The target is Mss4-like protein from Delphacidae.

Target sequence: MEKEQTLNIDELKEENGKNKRKLVCSFCPSVILIAGDGLYTEIEFALPTMTKQKGSDEVVEDQLSRYWRVANMYDFHNVGFSNTVDRNGQKKYLTCAECDMGPIGFFDTETKLSYVALARVKHEQ

Starting nanobody, numbered sequentially like the target: QVQLVESGGGLVQAGGSLRLSCAASGSDFIFLRMGWYRQAPGKQRDFLAVIRHHGDTKYADSVKGRFTISRDNAKNTAYLQMNSLKVEDTAVYYCAAKDLLDIDEEYWGQGTQVTVSS

Here is the predicted structure of the unmutated complex.
């Protein structure tokens, strides 16, 4: 929540809502999405903690609301879609296909839209 | 179920060239990340090259400049062009695929032998 709130959205999106900068994995140099292919969207969706932290035995989730929506999954460069979505199969998690760090977002199987969390990627020129 | 079949291996003299092919079936090829690996006797399987569905590539330092990975989406086939071959390139070469739409699965071919003689 706090890390998401420190993002300067005006520096990251165009006036039409598209991502101004390319999206890059936070843990490796892999490109996730080039500039212009994501649409800024506010949607409440919690993601499990991205790092391989163990901490306690509990699974920790981050409550997130700021996402890049991607309508055509072919536009992703290095994103993998997980087959394991335990709850009714309505969402799949997205990961970096190069380093396997994730989840960086989710895919909605009903709408066929994908969402990449702003807090889970780097925005690079 | 993705199936991968390698071909093009054989015996070649040092300094020569070979082109390996990997035909893929059982999935939408445009979402496959295609890769080449090799394994010499008694050694671990080594990464050589990968080509992503958008066509961008990555190479191991040991083969950069000598090997070229490519893909032909119309033929559902990936290629490894190997030039300036050295005796240490002798190994079984494996094609691998990762289906981006089913990221938890990785698929392997049966391998093809490449032998480089001096």
């Amino acid at each position: 929540m706090e890390k998401e709130q420190t993002l300067n959205i005006d520096e990251l999106k165009e006036e039409n809502g598209k991502n101004k900068r390319k999206l890059v994995c936070s843990f490796c140099p892999s490109v996730i999405l080039i500039a212009g292919d994501g649409l800024y969207t506010e949607i409440e969706f919690a993601l499990p903690t991205m790092t391989k932290q163990k901490g306690s035995d509990e699974v920790v989730e981050d409550q997130l609301s700021r996402y890049w929506r991607v309508a055509n999954m072919y536009d992703f460069h290095n994103v993998g879609f997980s087959n394991t979505v335990d709850r009714n199969g309505q969402k799949k998690y997205l990961t970096c296909a190069e380093c396997d760090m994730g989840p960086i977002g989710f895919f909605d199987t009903e709408t066929k839209l994908s969402y990449v969390a702003l807090a889970r990627v780097k925005h690079e020129q | 179920q993705v199936q991968l079949v390698e071909s093009g291996g054989g015996l070649v003299q040092a300094g020569g060239s070979l082109r390996l092919s990997c035909a893929a079936s059982g999935s939408d090829f445009i979402f496959l990340r295609m890769g080449w690996y090799r394994q010499a006797p008694g050694k671990q399987r080594d990464f050589l090259a990968v080509i992503r569905h958008h066509g961008d590539t990555k190479y191991a330092d040991s083969v950069k400049g000598r090997f070229t990975i490519s893909r032909d989406n119309a033929k559902n086939t990936a290629y490894l062009q190997m030039n300036s071959l050295k005796v240490e390139d002798t190994a079984v070469y494996y094609c691998a695929a990762k289906d981006l739409l089913d990221i938890d699965e990785e698929y392997w071919g049966q391998g093809t032998q490449v032998t480089v003689s001096s």

All structures and effects on binding here are a model's predictions, plausible perhaps, but not measured.

What does F31L do in the binder's CDR1? The mutant is predicted to bind worse than the starting design, which remains the baseline. F31 rests against M73 and Y74 on a target helix, and with leucine the model cannot place the binder reliably. Leucine is also hydrophobic, so the size or flat face of the ring may be what matters.

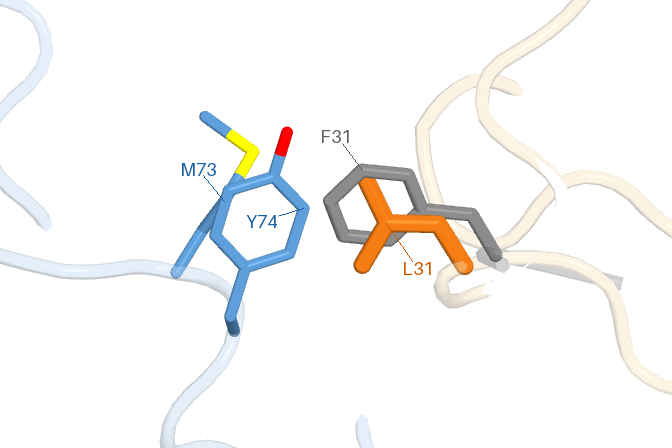
F31L beside target M73 and Y74, with the old side chain gray, the new one orange and target residues blue. Dashes in these pictures mark polar contacts in a single prediction; only those that persist from model to model count as bonds in the text.

How does I30S, one position earlier, fare? Predicted affinity is about unchanged, and the baseline stays. Isoleucine leans on target Y74, whereas the small, polar serine only grazes it. That contact seems dispensable in this setting.

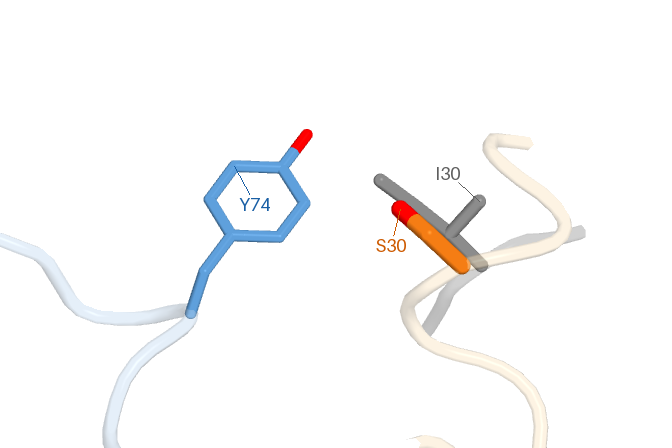
I30S beside target Y74.

What happens with H53T in CDR2? The mutant is predicted to bind about as well as the baseline and is not adopted. H53 lies against target Y74 and H77 and hydrogen-bonds to the backbone of F76. Threonine retains only a faint touch on Y74, which suggests that the histidine contributes little overall.

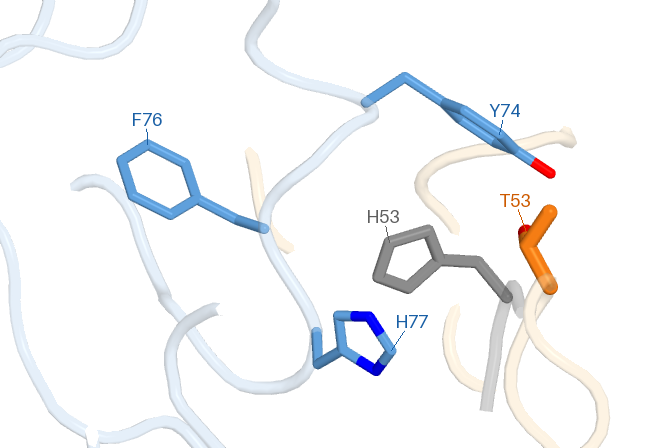
H53T with target Y74, F76 and H77.

What about H54N+L100V, in CDR2 and CDR3? The pair is predicted to weaken binding. Binder H54 hydrogen-bonds to the backbone of target Y74 and F76 and sits against Y74 and H77, while binder L100 forms a backbone hydrogen bond with target F81. The mutant has no dependable pose, and the effects of the two mutations cannot be separated.

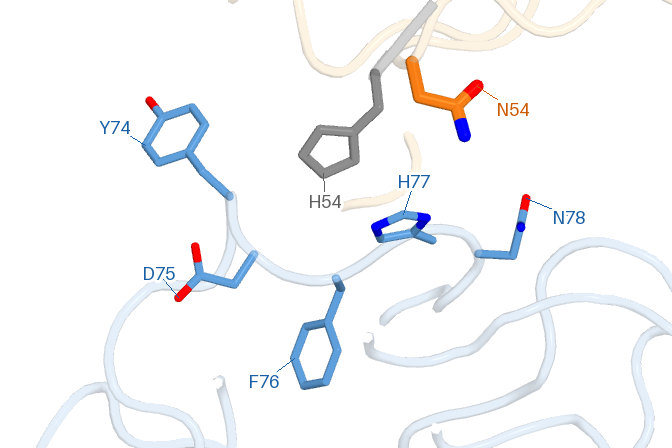
H54N with target Y74, D75, F76, H77 and N78.

How does R33E+D102Y, in CDR1 and CDR3, compare? It is a poorer predicted binder. Binder R33 makes a salt bridge with target E98 and a hydrogen bond to the A97 backbone, and binder D102 hydrogen-bonds to target N83. The mutant's placement is uncertain. Glutamate at 33 would plausibly repel E98, though the bulky tyrosine could also be responsible.

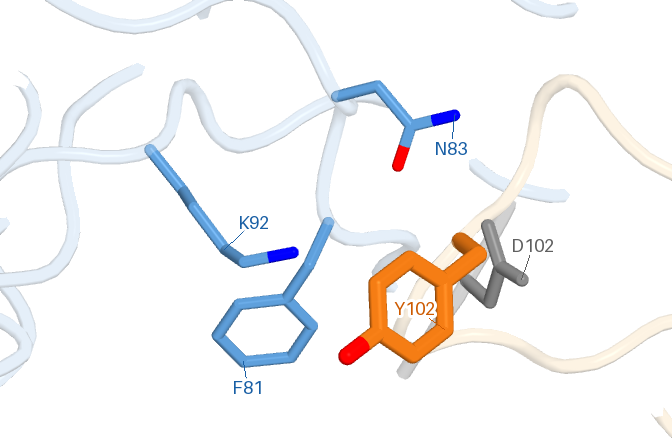
D102Y with target F81, N83 and K92.

What follows from R33L+L100P? Predicted affinity falls sharply, and no reliable complex emerges. Leucine cannot supply the charge that R33 offers target E98. Proline restricts the backbone and lacks an amide hydrogen, so it may disturb the pairing of binder position 100 with target F81. Either mutation could account for the loss.

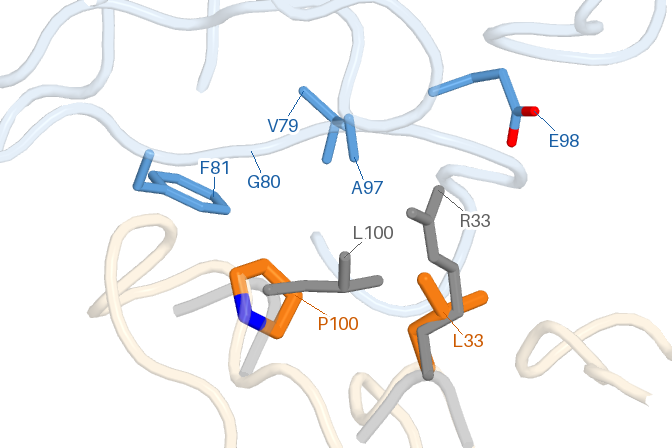
R33L+L100P with target V79, G80, F81, A97 and E98.

What does a different ring do in F31H? This mutant is predicted to bind far worse, with no trustworthy pose. Histidine is aromatic but smaller and more polar than phenylalanine. Taken with F31L, this suggests that target M73 and Y74 favor a side chain that is both large and nonpolar.

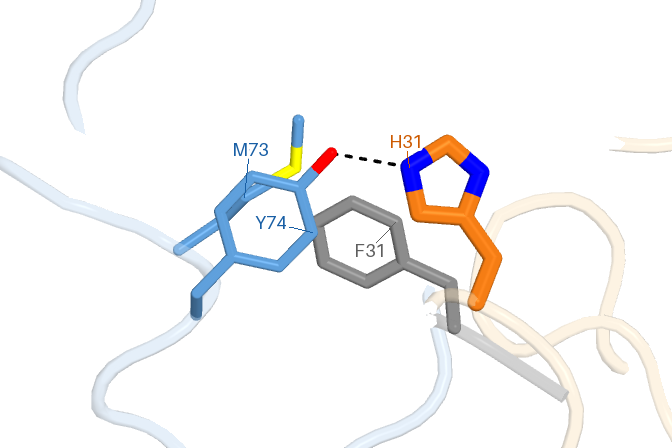
F31H beside target M73 and Y74.

How does L101H in CDR3 turn out? It is predicted to weaken binding. Leucine nestles against target M73 and F81. Histidine keeps M73 and gains a hydrogen bond from its backbone to target K92, but loses F81. The new bond apparently does not make up for putting a polar ring beside these hydrophobic residues.

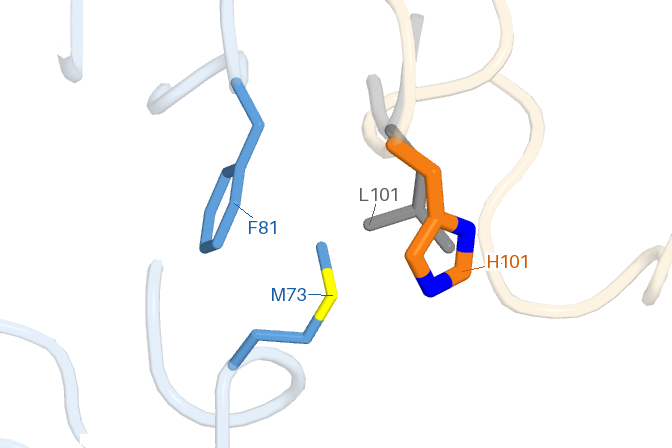
L101H with target M73 and F81.

What is the effect of I103P, further along CDR3? The mutant is a much poorer predicted binder. I103 covers target G80, F81 and A97, and its backbone hydrogen-bonds to that of F81, which lies in a strand. With proline the model finds no convincing arrangement, probably because this residue is ill suited to pairing along a strand.

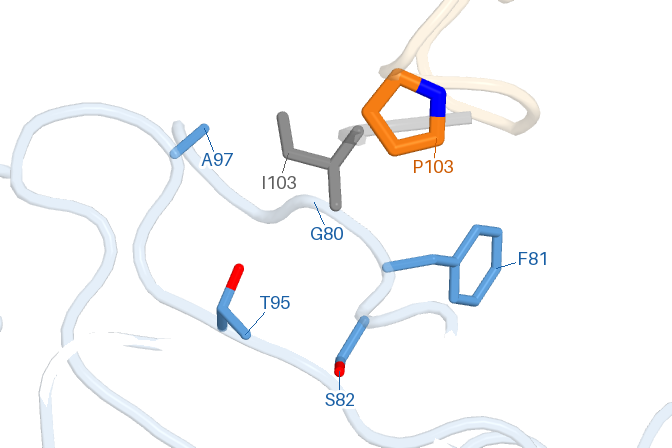
I103P with target G80, F81, S82, T95 and A97.

Does K98R in CDR3 change anything? It is predicted to strengthen binding and becomes the baseline. Arginine preserves lysine's salt bridge with target D100 and adds a hydrogen bond to the backbone of target A97. Its broad guanidinium group can serve several acceptors at once. This seems to outweigh both the nearby positive charge of target K54 and the loss of the salt bridge between binder K58 and target E98.

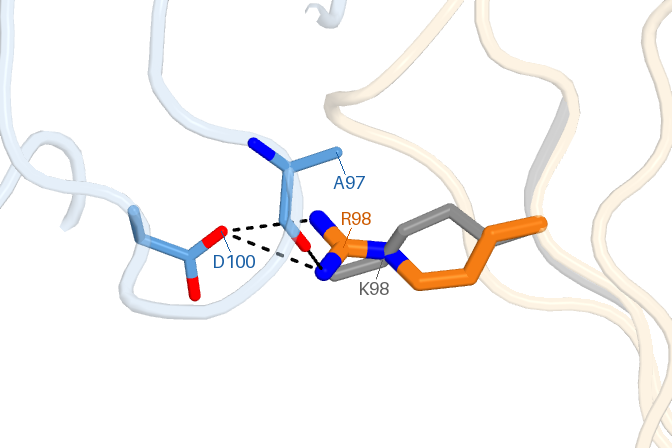
K98R with target A97 and D100.

How does I103M do on this baseline? Predicted affinity falls, so isoleucine stays. Methionine keeps the backbone bond to target F81 and the contacts with G80 and F81, while trading S82 for A97. Elsewhere, binder R33 settles against target E98 and binder K58 regains its salt bridge there, but binder D104 loses a hydrogen bond to target S82. These mixed changes do not clearly explain the result.

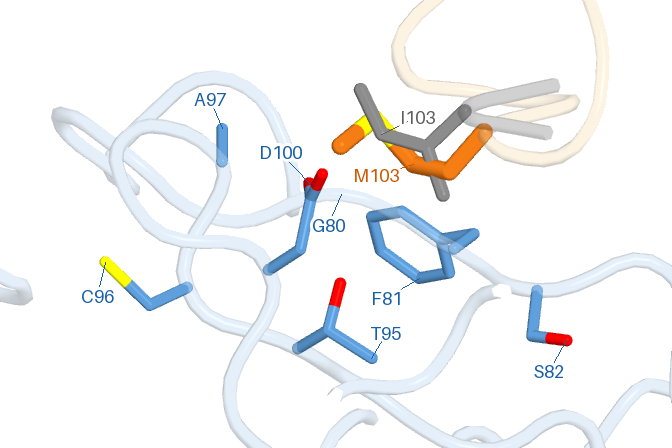
I103M with target G80, F81, S82, T95, C96, A97 and D100.

What comes of L100M+I103H, both in CDR3? The mutant is a better predicted binder, and both mutations join K98R in the baseline. Both positions keep their backbone bonds to target F81. Binder M100 now also lays its flexible, nonpolar side chain against target M73 and F81. Binder H103 gives up side-chain contact with F81 and S82, but touches G80 and A97 and hydrogen-bonds to target D100.

Binder K58 recovers its salt bridge with target E98, while binder R33 loses its bond to the A97 backbone. Added hydrophobic contact and a polar partner for the target's aspartate are both plausible gains, but neither mutation is tested alone.

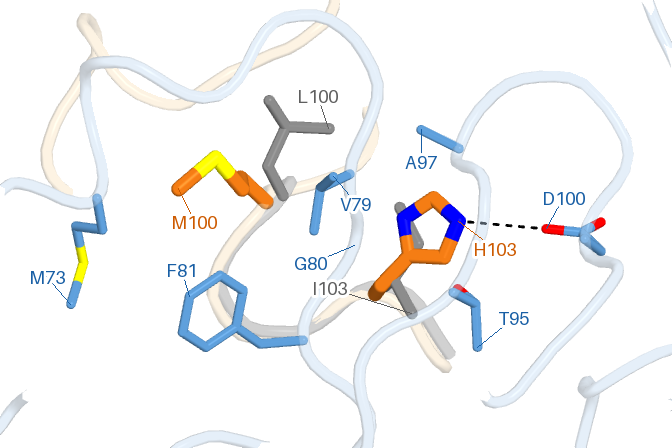
L100M+I103H with target M73, V79, G80, F81, T95, A97 and D100.

Where does I30L+F31P in CDR1 lead? The pair is predicted to bind worse and is dropped. Both new residues touch target Y74, but proline does not reach M73 as F31 does. In CDR2, binder H54 slips off Y74, while R52 and D56 gain contacts with target N78 and H77, respectively. The result fits a preference for phenylalanine at 31, although I30L may contribute.

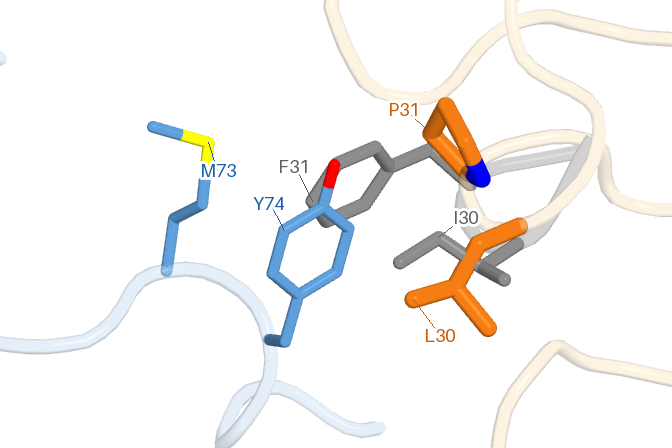
I30L+F31P beside target M73 and Y74.

What do R98T+L101F bring to CDR3? Predicted affinity drops steeply, and the binder's position becomes uncertain. Threonine cannot replace the salt bridge from binder R98 to target D100. Phenylalanine is hydrophobic but may be too bulky where L101 meets target M73 and F81. Their shares of the loss are unknown.

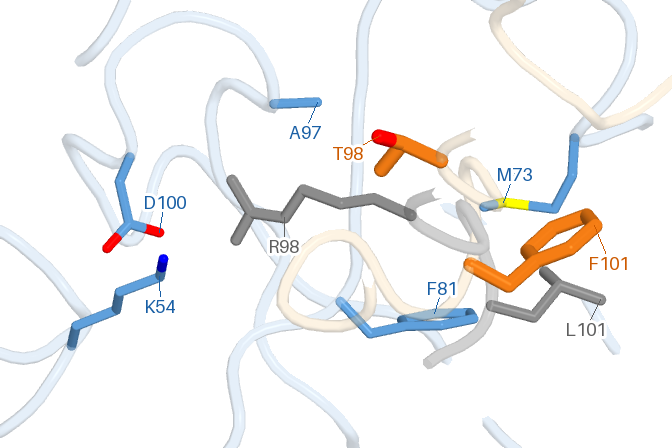
R98T+L101F with target K54, M73, F81, A97 and D100.

How does the acidic pair R33D+L101E fare? It is predicted to weaken binding greatly, leaving no credible pose. In this baseline, binder R33 hydrogen-bonds to target N78, lies against A97 and forms a salt bridge with E98. Aspartate would face that glutamate with a like charge, and E101 would bring a charge to the nonpolar M73 and F81 of the target. Both look unfavorable, though neither is isolated.

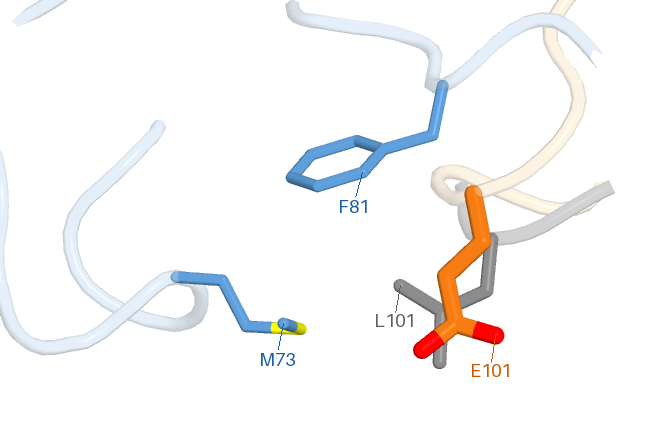
L101E, laid onto the baseline's pose, with target M73 and F81.

What does H53I do in CDR2? The mutant is predicted to bind better and becomes the baseline. Isoleucine keeps the contact with target Y74 and the hydrogen bond to it from the binder's backbone, while giving up histidine's contacts with F76 and H77. Threonine, which only brushed Y74, made no difference earlier, so a larger hydrophobic surface against the tyrosine may be the advantage.

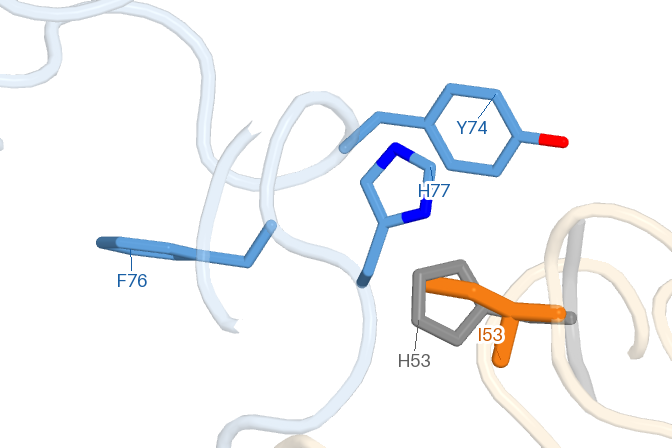
H53I with target Y74, F76 and H77.

What happens with I30A in CDR1? Predicted affinity falls, and I30 is retained. Alanine scarcely reaches target Y74, against which isoleucine rests. Yet serine gave up the same contact without a penalty on the starting design. The contacts do not explain the difference, which could reflect the changed baseline or serine's hydroxyl.

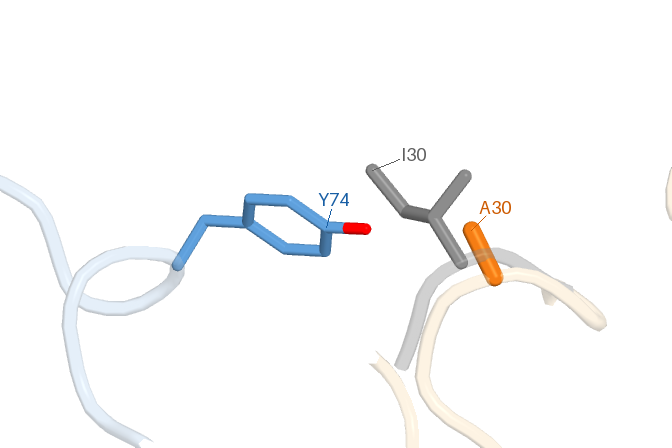
I30A beside target Y74.

And what of R52G+H54K in CDR2? The pair is predicted to strengthen binding and is carried forward. Glycine gives up arginine's hydrogen bond to target N78 and salt bridge with E98, remaining only marginally near N78. Binder K54 keeps histidine's bond to the target Y74 backbone and its contacts with Y74 and H77, loses the bond to F76, and reaches D75.

Binder D56 now lies against target H77 and hydrogen-bonds to it, binder K58 gains close contact with target E98, and binder L101 loses target F81. Removing the arginine may let the loop settle differently, and lysine may suit the acidic D75, but the gain belongs to the pair.

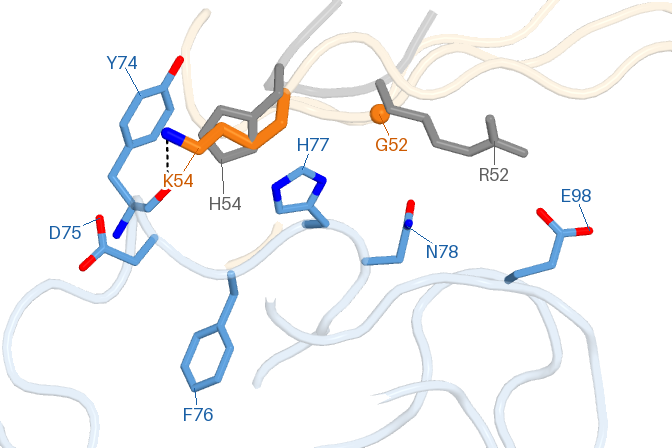
R52G+H54K with target Y74, D75, F76, H77, N78 and E98.

This mutant, carrying R52G+H53I+H54K+K98R+L100M+I103H, is the best design overall. It is predicted to bind far better than the start, with a confidently modelled interface.

Final sequence: QVQLVESGGGLVQAGGSLRLSCAASGSDFIFLRMGWYRQAPGKQRDFLAVIGIKGDTKYADSVKGRFTISRDNAKNTAYLQMNSLKVEDTAVYYCAARDMLDHDEEYWGQGTQVTVSS

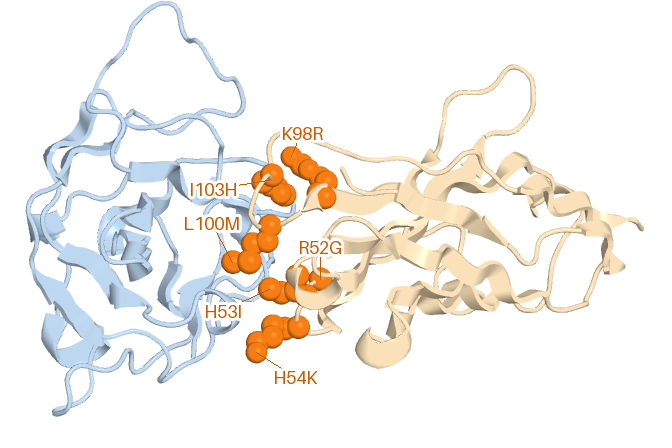
The whole final complex, with the target pale blue, the binder pale orange and side chains that differ from the start as orange spheres.

What does this target want from a binder? Around its M73 and Y74, the predictions favor hydrophobic side chains: phenylalanine at binder position 31, isoleucine at 53, leucine at 101 and, less consistently, isoleucine at 30. Along the target strand at F81, they favor backbone pairing from binder positions 100 and 103. Methionine and histidine work there as a pair, adding nonpolar contact and a hydrogen bond to target D100, while binder D102 and D104 bond to the adjoining target loop at S82 and N83.

The target's acidic E98 and D100 appear to want positive partners: binder R33 and K58 for the first, and R98 for the second. Not every salt bridge is needed, since binder R52 can give way to glycine when lysine occupies position 54, beside target Y74, D75 and H77.

The predictions argue against smaller or more polar residues at binder position 31, histidine at 101, and proline or methionine at 103. On the weaker evidence of paired mutations, they also discourage proline at 100, a negative charge at 101, and removing the positive charge at 33 or 98.